Interviewer: A tryptophan stands out on this target, on a helix just past a proline-rich loop. The target is a response regulatory domain-containing protein from Burkholderiaceae: MNKRAYESSTAQCALWNRRQLRLEREARRVLVASTERALAESLVKLFDLKGFPARFVADVSSLRHSVSEWQPHVLFIDTRLGGCANYALVRELRAHREDANRLVVAMSGFLPEEPLAALKEAGYDGHCRRPCPVWQMTDILDEFFACHLVR

The starting minibinder has 70 residues: GLTPREFAERITALYYEGGISEADWIKLNRVSVALLVSDPGVKKEILRAAIEEFKDNPPVVEVLQRALDN

How do they meet?

Designer: Binder helix 1 lies against that tryptophan, W135, and target P131, while helix 2 reaches target K45 and L46. Every structure and binding effect here is a computational prediction, not a measurement. Each trial mutates the best binder so far, the parent sequence.

Interviewer: Is Y16E+N29K a better binder than the starting design?

Designer: No, they're predicted to be on par. Y16's packing against target Y6, Q12 and F110 disappears, and neither new side chain finds a steady partner. The binder sits differently, which may offset the loss.

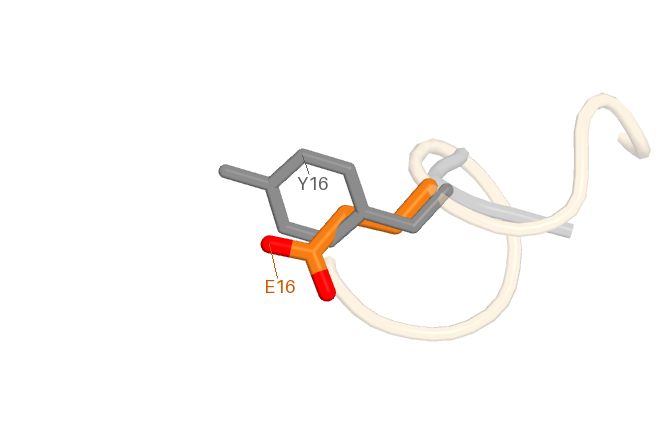
Y16E, with the old binder laid onto the new pose, is shown in gray (old) and orange (new), with no target residue (blue in close-ups) near enough to draw. Dashes in these pictures mark polar contacts in a single prediction; the text follows the consensus of the predictions, so the two can differ.

Interviewer: Would A8V+E17Y help or hurt?

Designer: Neither, in the prediction. V8 rests on target V134 and W135. Y17, where glutamate had no partner, meets target M1, N2 and K3 and hydrogen-bonds to N2's backbone. These added contacts bring no evident benefit.

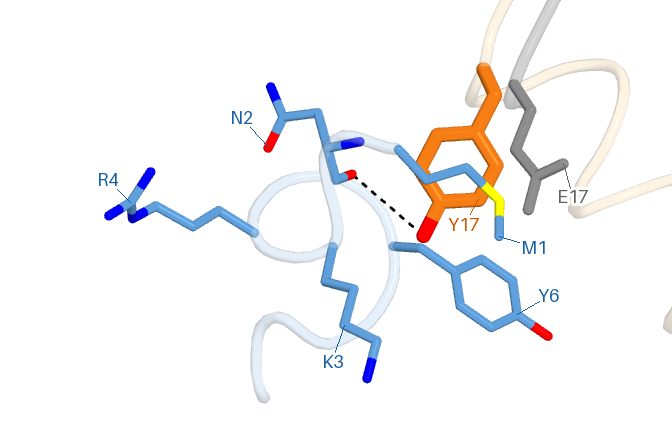
E17Y is shown with target M1, N2 and K3.

Interviewer: Characterise the effect of Y15F.

Designer: Neutral: predicted binding is about the same. Tyrosine lies against target P131. Without its hydroxyl, the binder can't be placed reliably, so contacts don't explain the tie.

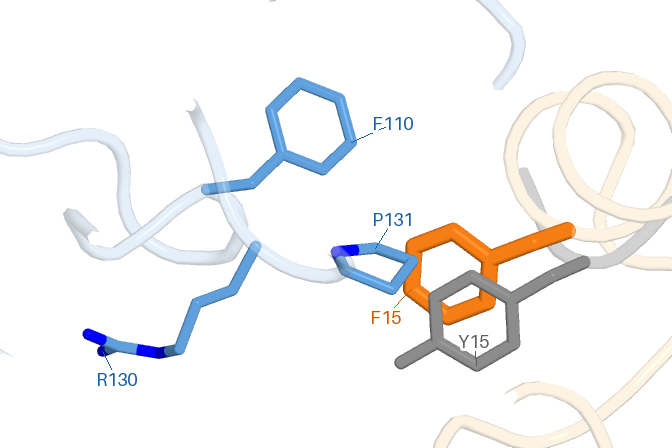
Y15F is shown with target F110, R130 and P131.

Interviewer: Is P4R+R5K favourable or unfavourable?

Designer: Unfavourable, as modelled. In the parent sequence, P4 grazes target W135, while R5 lies on it and forms a salt bridge with target D139. The variant's pose is uncertain, and either mutation could be responsible.

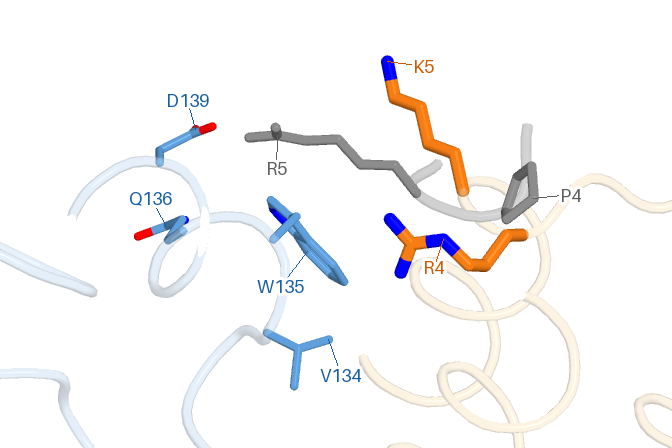
P4R+R5K is shown with target W135 and D139.

Interviewer: P4Y+V33M: good idea or bad?

Designer: Bad; predicted binding drops. V33 normally nestles against target K45 and L46. Both replacements are larger, so crowding is possible, but there is no dependable pose to check.

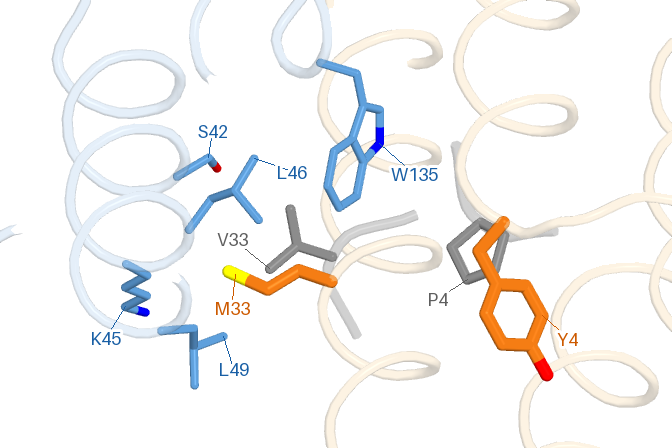
P4Y+V33M is shown with target K45, L46 and W135.

Interviewer: Does Y16I+N29V bind better than the parent sequence?

Designer: Yes, far better by prediction, and both mutations carry forward. I16 keeps target Y6 and trades Q12 and F110 for P131. V29 presses on target V134, which asparagine only brushed, and binder L36 gains target L49. A nonpolar side chain plausibly suits V134 better than an amide, though the two mutations' effects can't be separated.

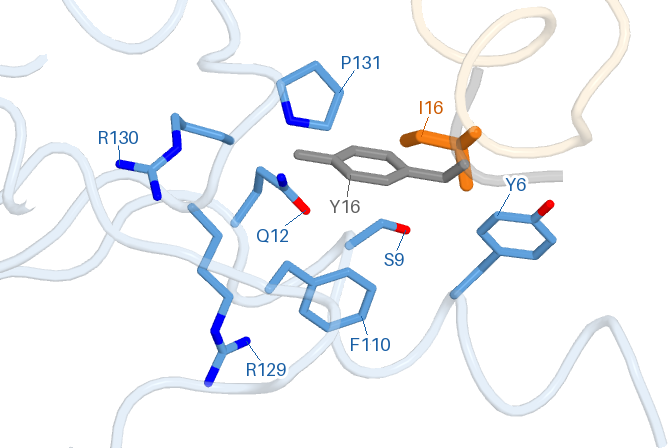
Y16I is shown with target Y6, Q12, F110 and P131.

Interviewer: Would E9K+S32E help or hurt the interaction?

Designer: Hurt, and badly, according to the prediction. K9 only skims target W135, and E32 target V134. The binder shifts, pulling I16 off target P131 and L36 off target L49. The altered charges may sit poorly beside this nonpolar patch.

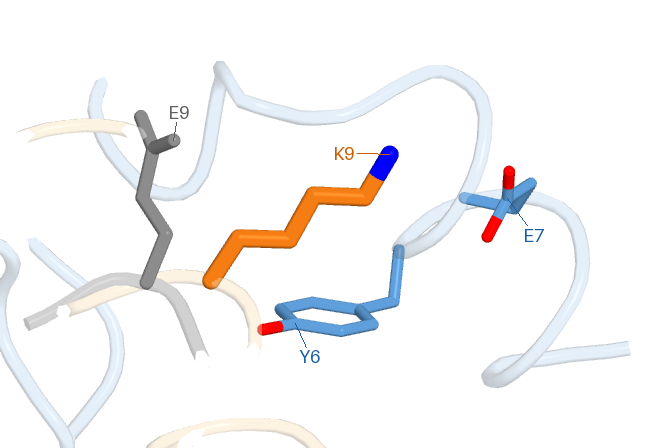
E9K is shown with target Y6 and E7, the old binder laid onto the new pose.

Interviewer: What is the effect of V33S?

Designer: Very unfavourable: computed binding suffers, and the pose becomes uncertain. Small, polar serine probably can't replace valine against target L46 and the hydrocarbon stem of K45.

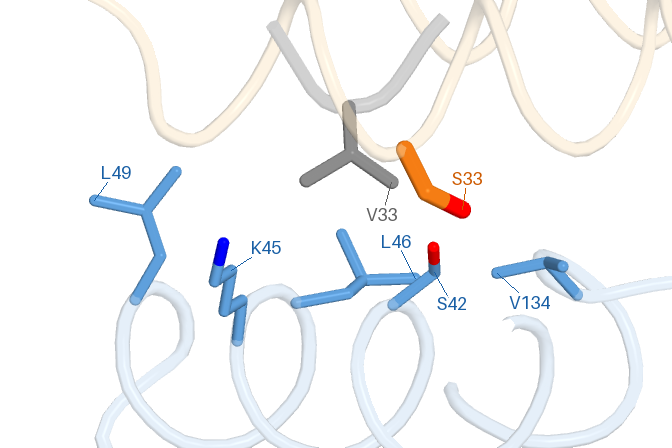
V33S is shown with target S42, K45 and L46.

Interviewer: State whether R5K alone is favourable or unfavourable.

Designer: Unfavourable for predicted binding. Lysine keeps the positive charge and the contact with target W135, but loses the salt bridge to D139. Arginine's longer reach and flat tip may suit this spot better.

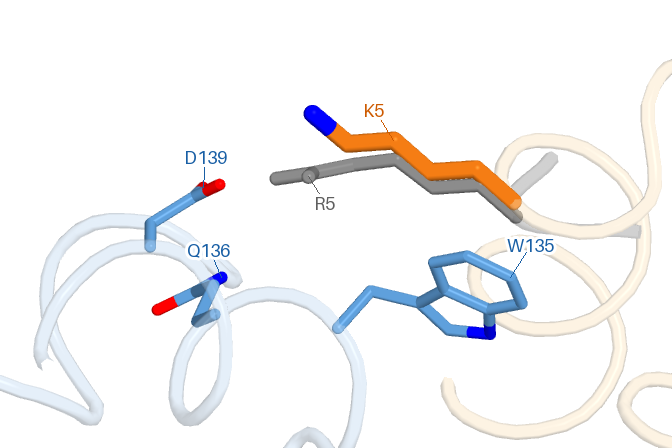
R5K is shown with target W135, Q136 and D139.

Interviewer: And R5M, good idea or bad?

Designer: Bad; expected affinity falls steeply, and no reliable pose emerges. Methionine offers neither a charge for target D139 nor a flat face for W135, so being hydrophobic seems insufficient here.

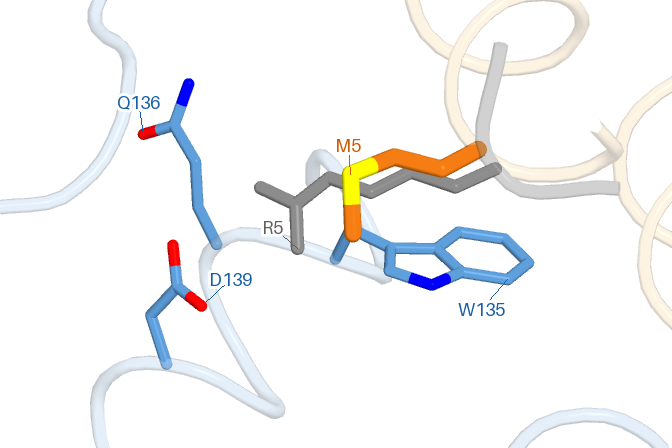
R5M is shown with target W135, Q136 and D139.

Interviewer: Is the V33L version a better binder?

Designer: No, it's predicted to be far poorer. Leucine keeps target L46 but swaps K45 for S42. Binder R30 gains hydrogen bonds to target S42 and A38's backbone, yet binder I26 loses target E36, and binder L36 loses target L49. The longer side chain may disturb how helix 2 sits.

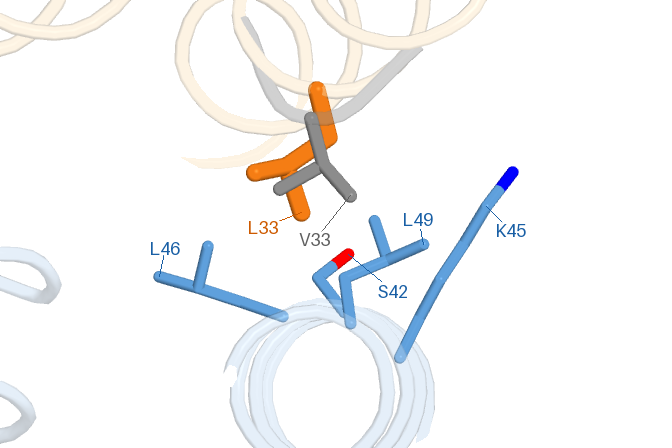
V33L is shown with target S42, K45, L46 and L49.

Interviewer: Does A8N help or hurt?

Designer: It helps predicted binding and joins the parent sequence. Alanine hardly reaches target W135; asparagine lies against it, and binder S32 now does too. The flat amide probably covers more of the ring than a methyl can.

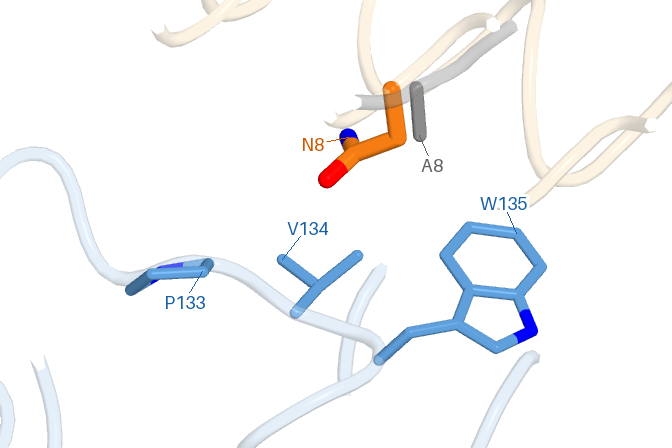
A8N is shown with target P133, V134 and W135.

Interviewer: How would you characterise T12W+V33W?

Designer: Strongly unfavourable: modelled binding suffers. T12 sits on target P131, and V33 on the target helix carrying L46. Two bulky rings may not fit, though the variant's placement is too uncertain to tell.

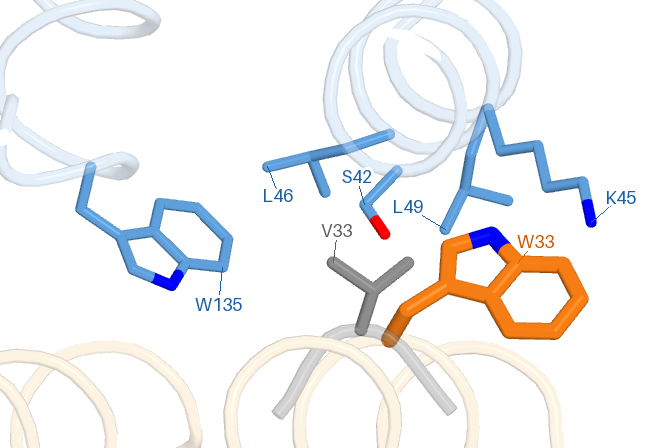
V33W is shown with target K45, L46, L49 and W135.

Interviewer: Is R5L+I26Y favourable or unfavourable?

Designer: Unfavourable, by a wide predicted margin. Leucine can't pair with target D139, and tyrosine adds bulk where I26 fits against target E36, A38 and L39. The pose is unreliable, and either change could be at fault.

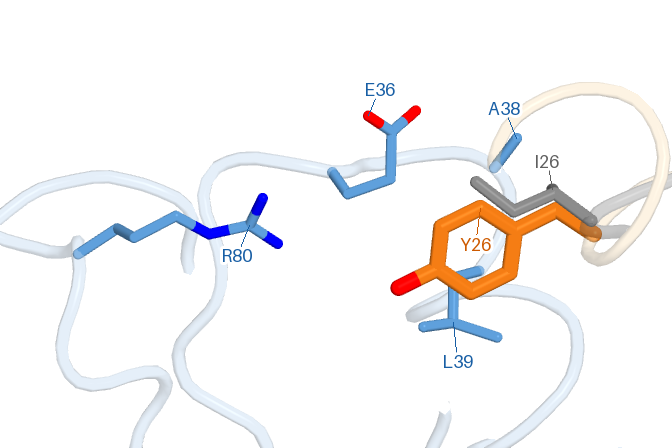
I26Y is shown with target E36, A38 and L39, the variant laid onto the earlier pose.

Interviewer: I16E: good idea or bad?

Designer: Neither, really; predicted binding holds steady, and I16 stays. Glutamate still leans on target P131, presumably through its methylenes, so this position seems tolerant.

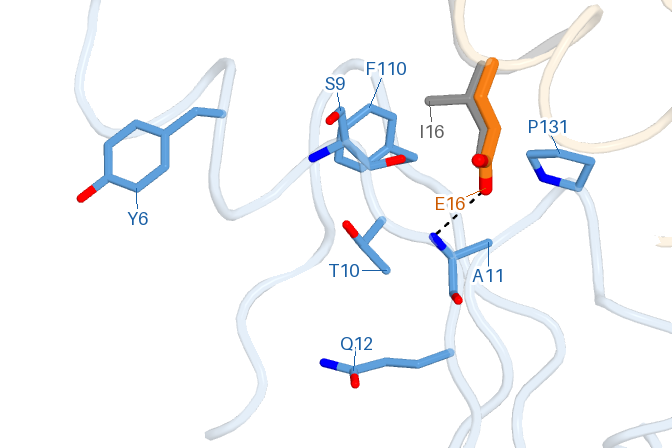
I16E is shown with target Y6, Q12, F110 and P131.

Interviewer: Does V33Q make a better binder?

Designer: No, a much poorer one in the prediction, with no trustworthy pose. Glutamine is longer than valine and polar, both likely drawbacks beside target L46.

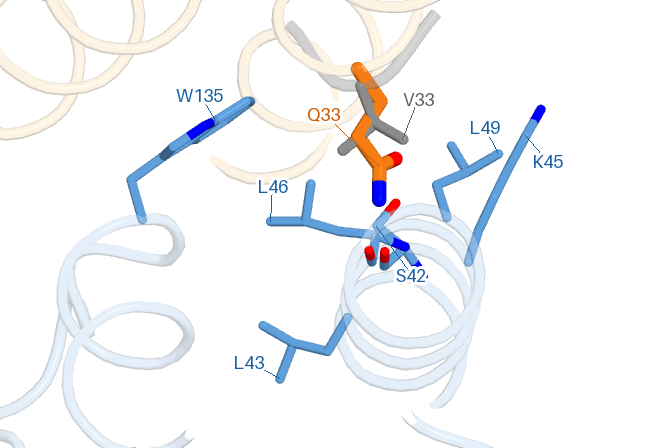
V33Q is shown with target S42, K45 and L46, the variant laid onto the earlier pose.

Interviewer: Would N8S+R30H help or hurt?

Designer: Hurt, as computed. Serine only grazes target V134 and W135, where asparagine rested on the ring. Histidine, like arginine, just brushes target S42. Lost packing is a plausible cause, but R30H may contribute.

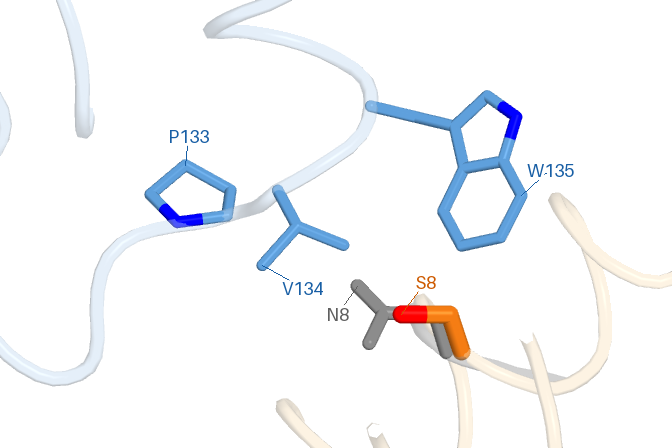
N8S is shown with target P133, V134 and W135.

Interviewer: Characterise R5W+L36M.

Designer: Favourable: predicted binding improves, and both mutations are kept. W5 lies on target W135 without the salt bridge to D139, while M36 keeps target L49 and adds W135. Binder N8 gains a hydrogen bond to target V134's backbone, and binder E9 and T12 reach target P133. Together the mutations may enclose W135 more fully.

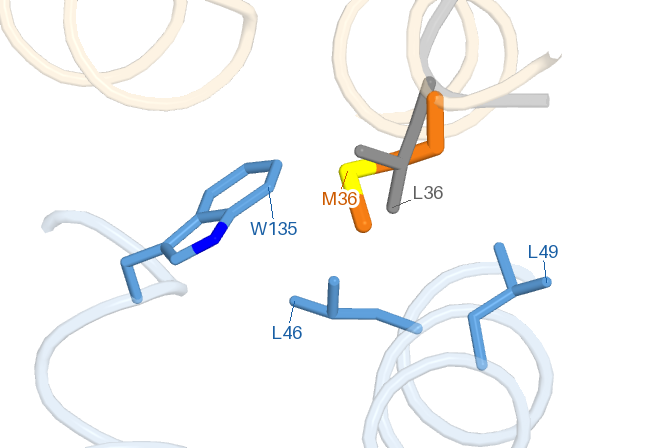
L36M is shown with target L46, L49 and W135.

Interviewer: Is T12M a good idea or a bad one?

Designer: Bad; predicted binding drops sharply. Threonine fits against target P131, C132 and P133, whereas methionine merely skims Q12 and P133. The binder shifts, losing N8's hydrogen bond and the packing of E9 and I16. A long side chain probably lacks room here.

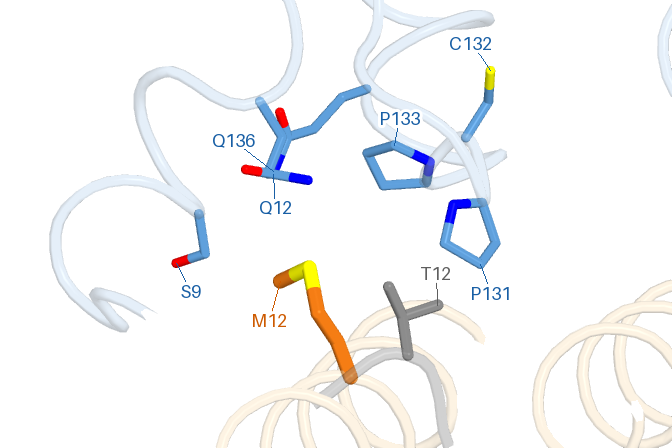
T12M is shown with target Q12, P131, C132 and P133.

Interviewer: Which design is best overall?

Designer: The one carrying R5W+A8N+Y16I+N29V+L36M, which has a confidently modelled interface and is predicted to bind far better than the start: GLTPWEFNERITALYIEGGISEADWIKLVRVSVALMVSDPGVKKEILRAAIEEFKDNPPVVEVLQRALDN

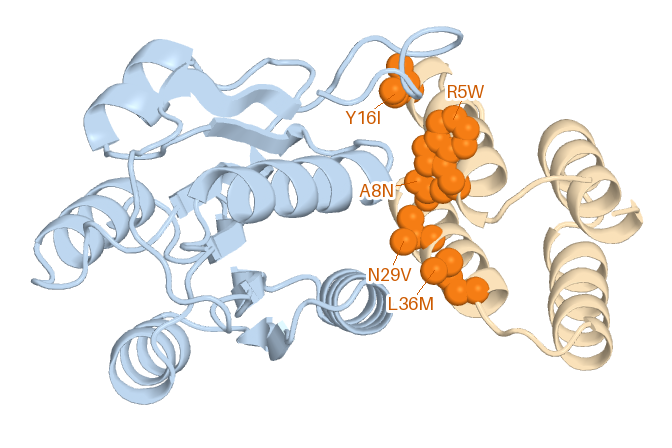
The final complex shows the target in pale blue and the binder in pale orange, with side chains that differ from the start as orange spheres.

Interviewer: What does this target want from a binder?

Designer: The predictions favour surrounding target W135, here with binder P4, W5, N8, S32 and M36. Asparagine beats alanine at position 8. Position 5 seems to want a flat side chain: arginine, or tryptophan, which appears only alongside M36. Lysine and methionine fare worse there.

They also favour compact side chains at two binder positions: threonine at 12, against the target's proline loop, and valine at 33, against target S42, K45 and L46. Binder W25, I26 and V29 provide nonpolar cover around target L39 and V134, while position 16 accepts either isoleucine or glutamate.

They argue against bulk at 12, larger or polar residues at 33, and the paired charge changes at 9 and 32. Reaching for the target's N-terminus shows no predicted gain.